# Tuning a minibinder against a Pseudonocardiaceae DNA helicase

The starting design is a 71-residue minibinder that lays a helix and a strand against a DNA helicase from Pseudonocardiaceae, possibly just one domain of it.

Target: MSDVVGRLPVPLGQSALIVFQNRDLKRCTALLREANVPFLPLDKYTGELDDKLKIGTVYRAKGLDFQAVLVVRFAAADAGGEAAVQELRELRERQELVAATRARDFLWWGDVESL

Starting design: QIPLFLYVALMSAKEAIKFFKEHFDVIEEDKGDYILYYLYDKNGNYIGYYEEYKNSKREKQHLSIKDYKLN

Here is the predicted structure of the unmutated complex.
Amino acid sequence: MSDVVGRLPVPLGQSALIVFQNRDLKRCTALLREANVPFLPLDKYTGELDDKLKIGTVYRAKGLDFQAVLVVRFAAADAGGEAAVQELRELRERQELVAATRARDFLWWGDVESL
Amino acid sequence: QIPLFLYVALMSAKEAIKFFKEHFDVIEEDKGDYILYYLYDKNGNYIGYYEEYKNSKREKQHLSIKDYKLN
């Protein structure tokens, strides 16, 4: 298994993983732990320098910025249809605007569809 | 076991594209402002797409993908 920690183009301590819902925060926290990625929840972040990936919701990230931001969105099961698709695109566009103000140099977006 | 999206999120765009081409069938489509990479598994099933943005003030990447696990 390749070491994933050393591949980020920006040091982990200058980076944040942002989600929009608390249940997604729990999921990503568990995944980071499984992957042995050192992390610090934003609700415990005091602004002190460290080498840990910050993780939290967009609400907790308000007023902060990071050199790199990794946004993860999990797709809910949907009913389908053209109206539902349009509504999801409009939500995506609004969420992109909010998250973009947190990143200085690097912005990564992940939309993950549940199996 | 690490989900594919997290593994790729920790890569540069160059590393991610190399990884996709090594492990998946990739079809590229240049959309002008970005390059779109369609991803298929070895059985031909569509698993998602990756967008590499050009000429961005900051480096920007977008991945839309099924929740695959590596291992």
């Amino acid at each position: 298994m390749s070491d994933v920690v050393g591949r980020l183009p920006v040091p982990l301590g200058q980076s944040a993983l942002i989600v929009f819902q608390n249940r997604d925060l729990k999921r990503c926290t568990a995944l980071l732990r499984e992957a042995n990625v050192p992390f610090l929840p934003l609700d415990k972040y005091t602004g002190e320098l460290d080498d840990k990936l910050k993780i939290g919701t967009v609400y907790r990230a308000k007023g902060l910025d990071f050199q790199a931001v990794l946004v993860v969105r999990f797709a809910a099961a949907d009913a389908g249809g053209e109206a539902a698709v349009q509504e999801l695109r409009e939500l995506r566009e609004r969420q992109e605007l909010v998250a973009a103000t947190r990143a200085r140099d690097f912005l990564w977006w992940g939309d993950v569809e549940s199996l | 076991q690490i989900p594919l999206f997290l593994y790729v999120a920790l890569m540069s765009a160059k590393e991610a594209i190399k990884f996709f081409k090594e492990h998946f069938d990739v079809i590229e489509e240049d959309k002008g402002d970005y390059i779109l990479y369609y991803l298929y598994d070895k059985n031909g099933n569509y698993i998602g797409y990756y967008e590499e943005y050009k000429n961005s003030k900051r480096e920007k990447q977008h991945l839309s993908i099924k929740d695959y696990k590596l291992n």

The binder's first helix brings F5, L6, A9 and L10 to a mostly hydrophobic surface that includes target V4, L31, V72 and W108. Its fourth strand pairs with the target backbone from D105 to E113, while binder R58 hydrogen-bonds to a nearby target loop.

All structures here are predicted, and every effect comes from a model's rating of the interface, not from an experiment. Each candidate mutates the reference, the best design so far, and is compared with it.

## Candidate 1: S64->H and K69->R

Binder S64, on the strand, only grazes target D111, and K69, in the following loop, has no steady partner. The pair is expected to enhance affinity and becomes the reference. H64 reaches target D78, D111 and E113, hydrogen-bonding to E113, while R69 forms a salt bridge with target E34. Both plausibly suit these acidic surroundings, so neither gets sole credit.

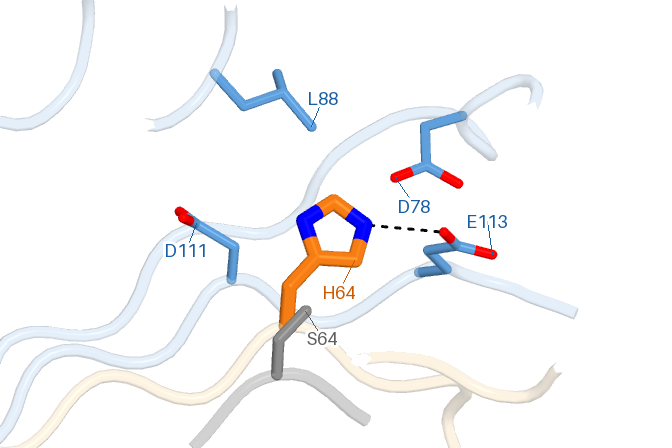
S64->H near target D78, D111 and E113, with the old side chain gray, the new one orange and the target blue. These views use one predicted model apiece and draw its polar contacts as dashes; the text follows the consensus of the predictions, so the two can differ.

## Candidate 2: Y7->E and I65->N

On the helix, Y7 touches target V4 and hydrogen-bonds to R7; on the strand, I65 makes backbone bonds with target D111 and E113. By the model, this candidate is far less likely to bind. It cannot be placed reliably, leaving no contacts to explain why.

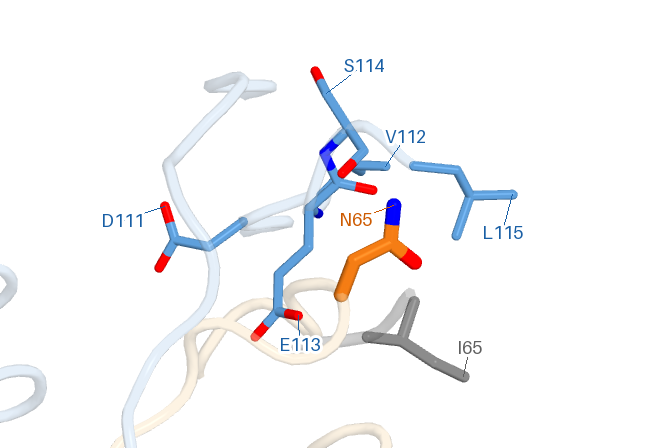
I65->N, overlaid on the reference pose, near target D111 and E113.

## Candidate 3: Y7->V and I65->N

The same residues change, Y7 beside target V4 and R7, and I65 along the target strand. Affinity is expected to fall. Valine keeps V4 but loses R7, and N65 no longer makes the backbone bonds. Asparagine's weak strand preference may contribute.

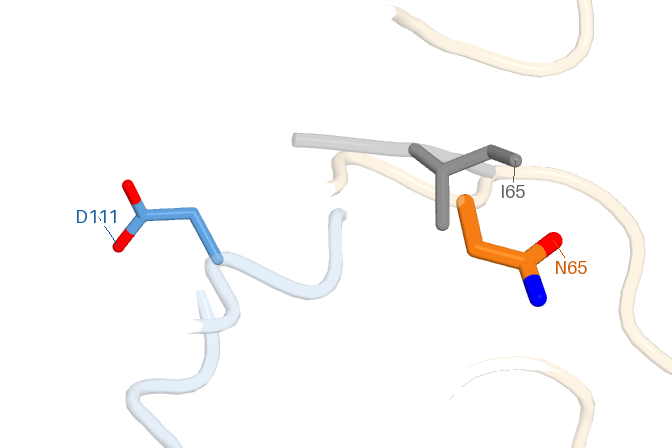
I65->N beside target D111.

## Candidate 4: A9->L and L10->Y

Helix residue A9 rests against target W108, while L10 touches target V4 and L8 and shares a backbone bond with L8. The model finds this pair less likely to bind. Binder L9 adds target L70, and Y10 hydrogen-bonds to target S15 but loses V4 and the backbone bond. The extra bulk may displace the helix.

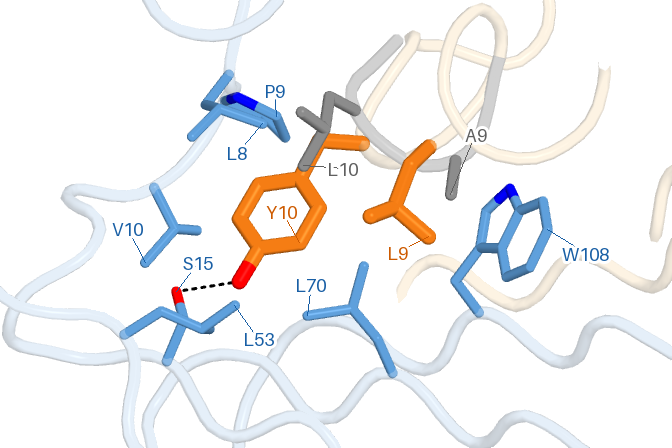
A9->L and L10->Y among target L8, S15, L70 and W108.

## Candidate 5: F5->P and E59->D

F5 nestles among target L31, V72, W108 and V112, and E59 pairs with the backbone of target D105 and L107. A large loss of affinity is expected. No trustworthy pose emerges, though proline would remove an aromatic anchor and aspartate generally fits strands poorly.

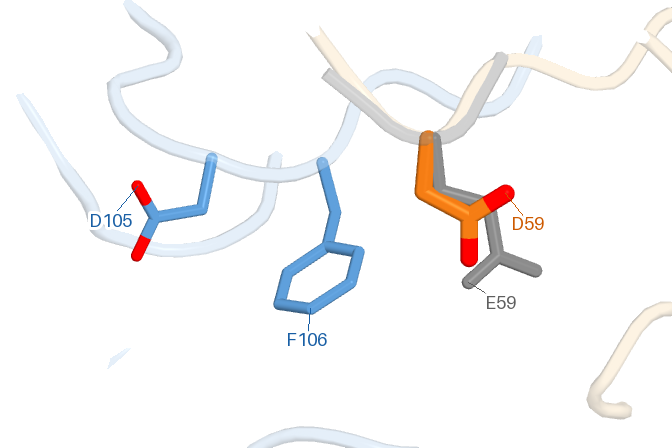
E59->D beside target D105 and F106.

## Candidate 6: L10->F

Only L10, the neighbor of target V4 and L8, changes here. The mutation is expected to enhance affinity and joins the reference. F10 keeps leucine's contacts, backbone bond included, and adds target V37 and L70. The ring probably fills this hydrophobic site better. Candidate 4 may therefore have suffered from tyrosine's hydroxyl or the larger residue at position 9.

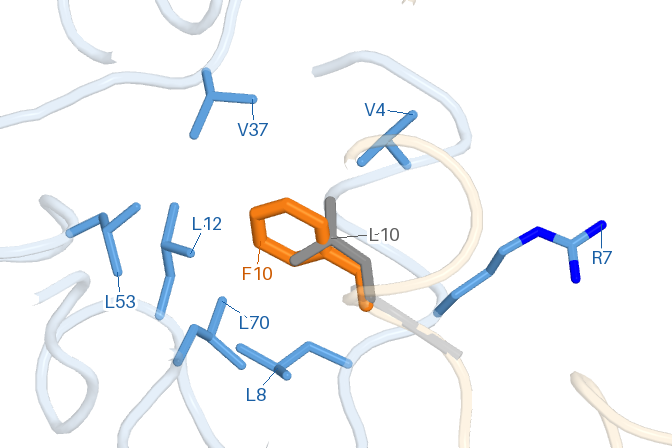
L10->F among target V4, L8, V37 and L70.

## Candidate 7: M11->E and H64->Q

M11, just past the helix, lies against target R7, while H64 touches target D111 and hydrogen-bonds to E113. Binding becomes much less likely, by the model. Glutamate might look like a good partner for arginine, but the predicted placement is too uncertain to explain the loss.

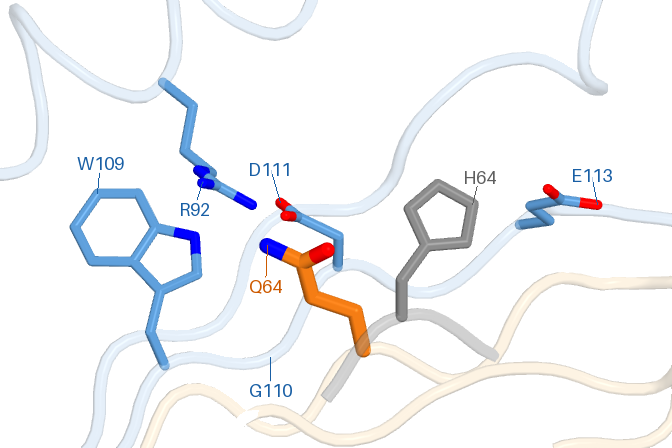
H64->Q, overlaid on the reference pose, near target D111 and E113.

## Candidate 8: Y7->V

Y7, which touches target V4 and hydrogen-bonds to R7, now changes alone. This is expected to reduce affinity. Valine makes no lasting target contact, and binder F10 and M11 lose touch with target V4 and R7, respectively. Valine may be too short and too poor a helix former, which could also account for candidate 3.

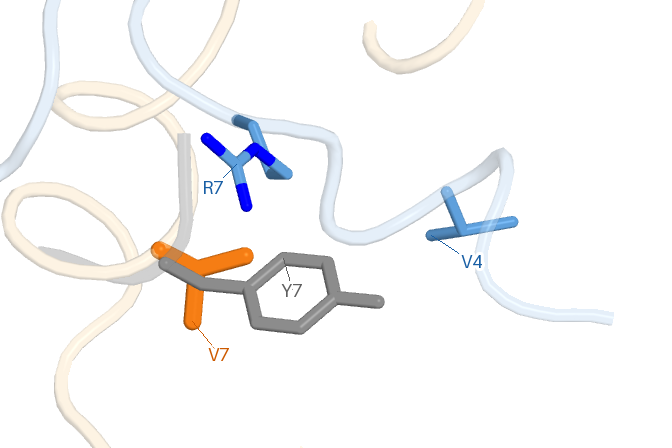
Y7->V near target V4 and R7.

## Candidate 9: F5->W and K60->T

F5 sits among target L31, V72, F74, W108 and V112, and K60, on the strand, touches target L107. The model rates this candidate more likely to bind, making it the reference. W5 trades L31 for target C28 and keeps the rest, while T60 retains L107. The larger ring may fill the pocket better, or threonine may steady the strand.

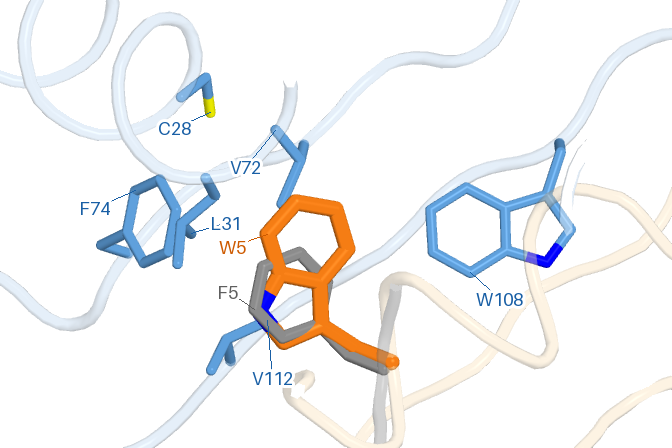
F5->W among target C28, V72, F74, W108 and V112.

## Candidate 10: V8->T and I65->V

Helix residue V8 just brushes target W108, and I65 pairs with the backbone of target D111 and E113. Expected affinity is about the same, so the reference stays. The contacts are unchanged too, probably because all these side chains branch at the beta carbon and have similar shapes.

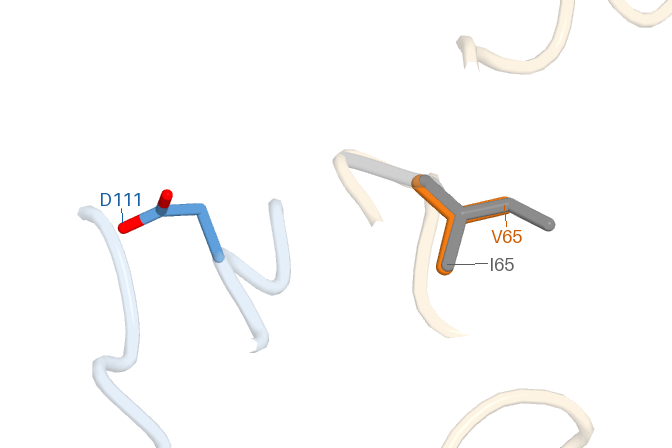
I65->V beside target D111.

## Candidate 11: Y7->L and V8->T

Y7 touches target M1 and V4 and hydrogen-bonds to R7, while V8 skims target W108. The model sees little difference in the likelihood of binding, and the reference stands. Leucine only grazes V4 and R7, and T8 still skims W108. Tyrosine's hydrogen bond thus seems dispensable; leucine may do better than valine because it favors helices.

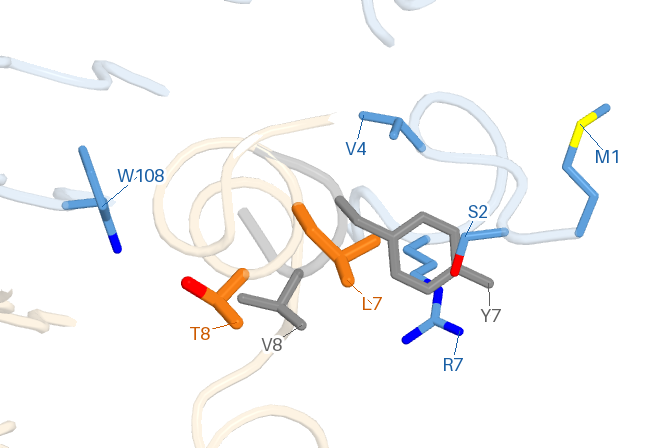
Y7->L and V8->T near target V4, R7 and W108.

## Candidate 12: E59->R and Q61->E

Both residues make backbone bonds to the target strand, with E59 also touching target F106 and Q61 touching W108. The pair is expected to reduce affinity. The new residues keep all of this, and although binder W5 loses target W108, the contacts offer no clear explanation.

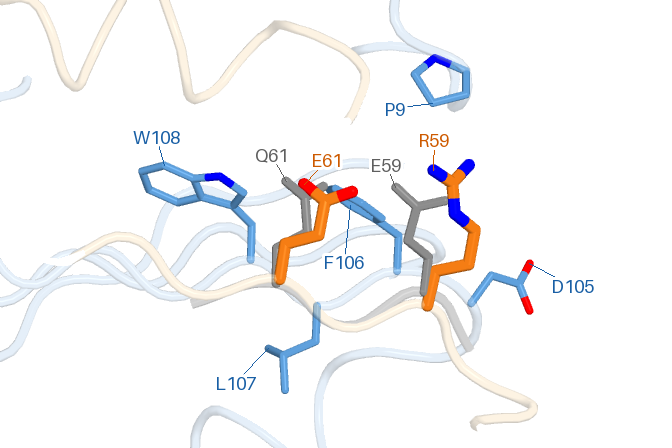
E59->R and Q61->E along target D105, F106 and W108.

## Candidate 13: E59->V and L63->N

E59 lies against target F106, and L63 touches target W108 while pairing with the backbone of W109 and D111. This candidate is far less likely to bind, by the model. Strand pairing survives and N63 adds a hydrogen bond to the W109 backbone, but binder R58 and T60 lose target L107. A polar amide may be a poor substitute for leucine against tryptophan.

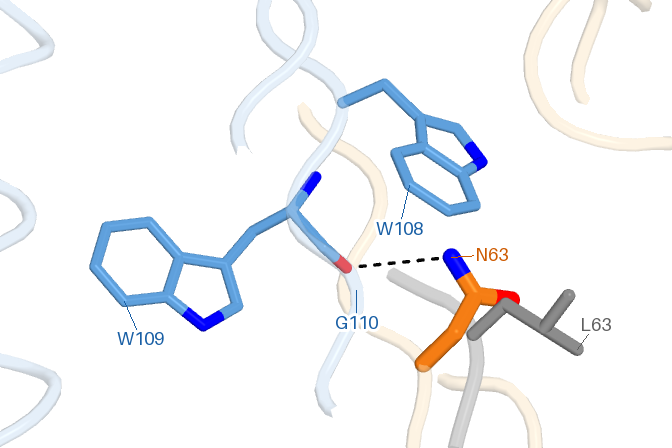
L63->N beside target W108, W109 and G110.

## Candidate 14: R58->Q and E59->A

R58 hydrogen-bonds to the backbone of target A100 and A103, next to E59 and its contact with target F106. Lower affinity is expected. A59 preserves its contacts, whereas Q58 keeps the A103 bond but loses A100, perhaps for lack of reach.

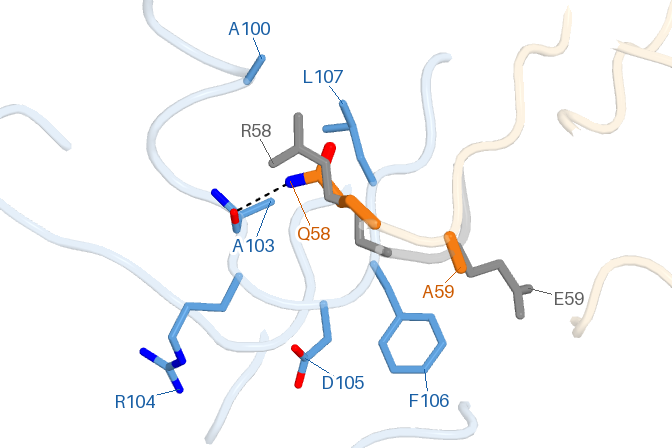
R58->Q and E59->A near target A100, A103 and F106.

## Candidate 15: I65->K

I65 engages target D111 and E113 through its backbone. Changing it alone is expected to reduce affinity sharply. K65 loses the D111 bond, and binder H64 and Y68 lose target E113 and L115, respectively. Since valine was tolerated, a branched hydrophobic side chain probably holds this stretch in shape.

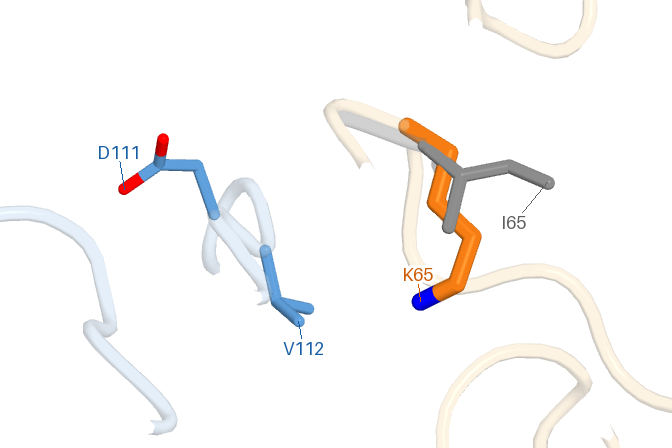
I65->K near target D111 and V112.

## Candidate 16: A9->F and R69->F

A9 rests against target W108, and R69 now only brushes target L31. The model makes binding far less likely. F9 reaches target L17, L70, V71, V72 and G110 as well as W108, but binder W5 loses W108, and F69 finds no steady partner. As in candidate 4, crowding at position 9 is a plausible cause.

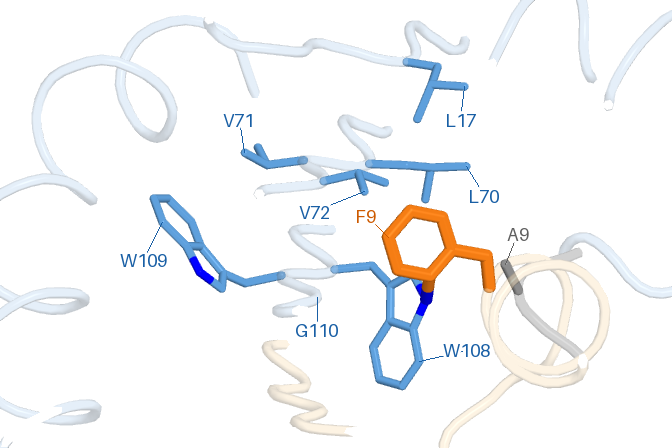
A9->F among target L17, L70, V72 and W108.

## Candidate 17: R58->T and L63->Y

R58 bonds to the backbone of target A100 and A103, and L63 leans on target W108. Expected affinity drops steeply. T58 exchanges those bonds for the backbone of target R104, and Y63 touches target G110 instead of W108. Binder W5 and A9 also lose W108, suggesting that the cluster around it has been disrupted.

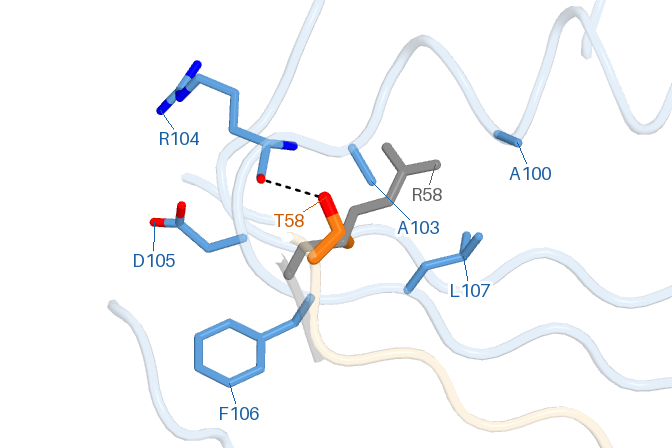
R58->T near target A100, A103 and R104.

## Candidate 18: L6->E and S12->W

L6, on the helix, touches target L31, while loop residue S12 grazes target F106. By the model, the pair is much less likely to bind. W12 settles against target P9 and F106, but E6 hardly engages L31, and binder I2 loses target A35. A charge on this hydrophobic face may cost more than tryptophan adds.

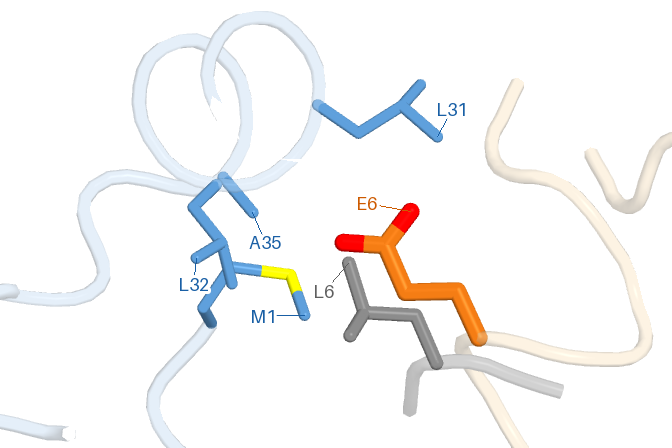
L6->E near target L31, L32 and A35.

## Candidate 19: M11->A and R58->K

M11 lies against target R7, while R58 bonds to target A100 and A103 and touches R104, D105 and L107. These mutations are expected to reduce affinity. A11 only brushes R7, and K58 keeps the hydrogen bonds but loses R104 and L107. Reduced contact at either position could be responsible.

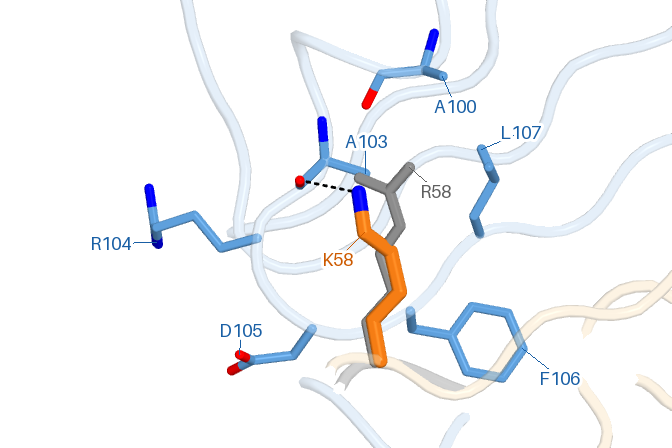
R58->K near target A100, A103, R104 and L107.

## What this target wants from a binder

The best design is candidate 9, which carries F5->W, L10->F, K60->T, S64->H and K69->R. By the model, it is far more likely to bind than the starting design, and its interface is confidently predicted.

Final design: QIPLWLYVAFMSAKEAIKFFKEHFDVIEEDKGDYILYYLYDKNGNYIGYYEEYKNSKRETQHLHIKDYRLN

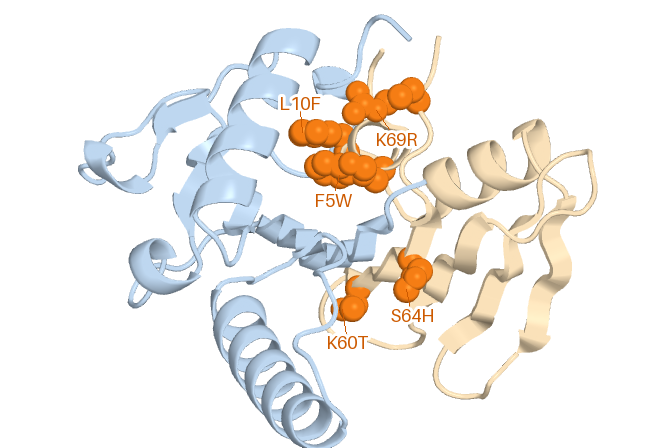
The final complex, with the target pale blue, the binder pale orange and side chains that differ from the start as orange spheres.

On the binder's helix, the predictions favor large aromatics at positions 5 and 10, filling the hydrophobic sites around target V72 and L8. Phenylalanine at 10 is the only gain traced to a single mutation. They also favor leucine at 6, a small alanine at 9, and tyrosine or leucine over valine at 7.

Along the strand, they favor intact backbone pairing with target D105 to E113, supported by leucine at 63 against target W108 and isoleucine or valine at 65. Arginine at 58 suits the target's loop backbone, and histidine at 64 suits its acidic patch, though the evidence at 6, 9, 58, 63 and 64 comes only from paired mutations.

The predictions argue against lysine at 65 and, less directly, against proline at 5, charge at 6, bulk at 9 and a polar side chain at 63. Extra contacts appear to help only when the existing packing and strand pairing survive.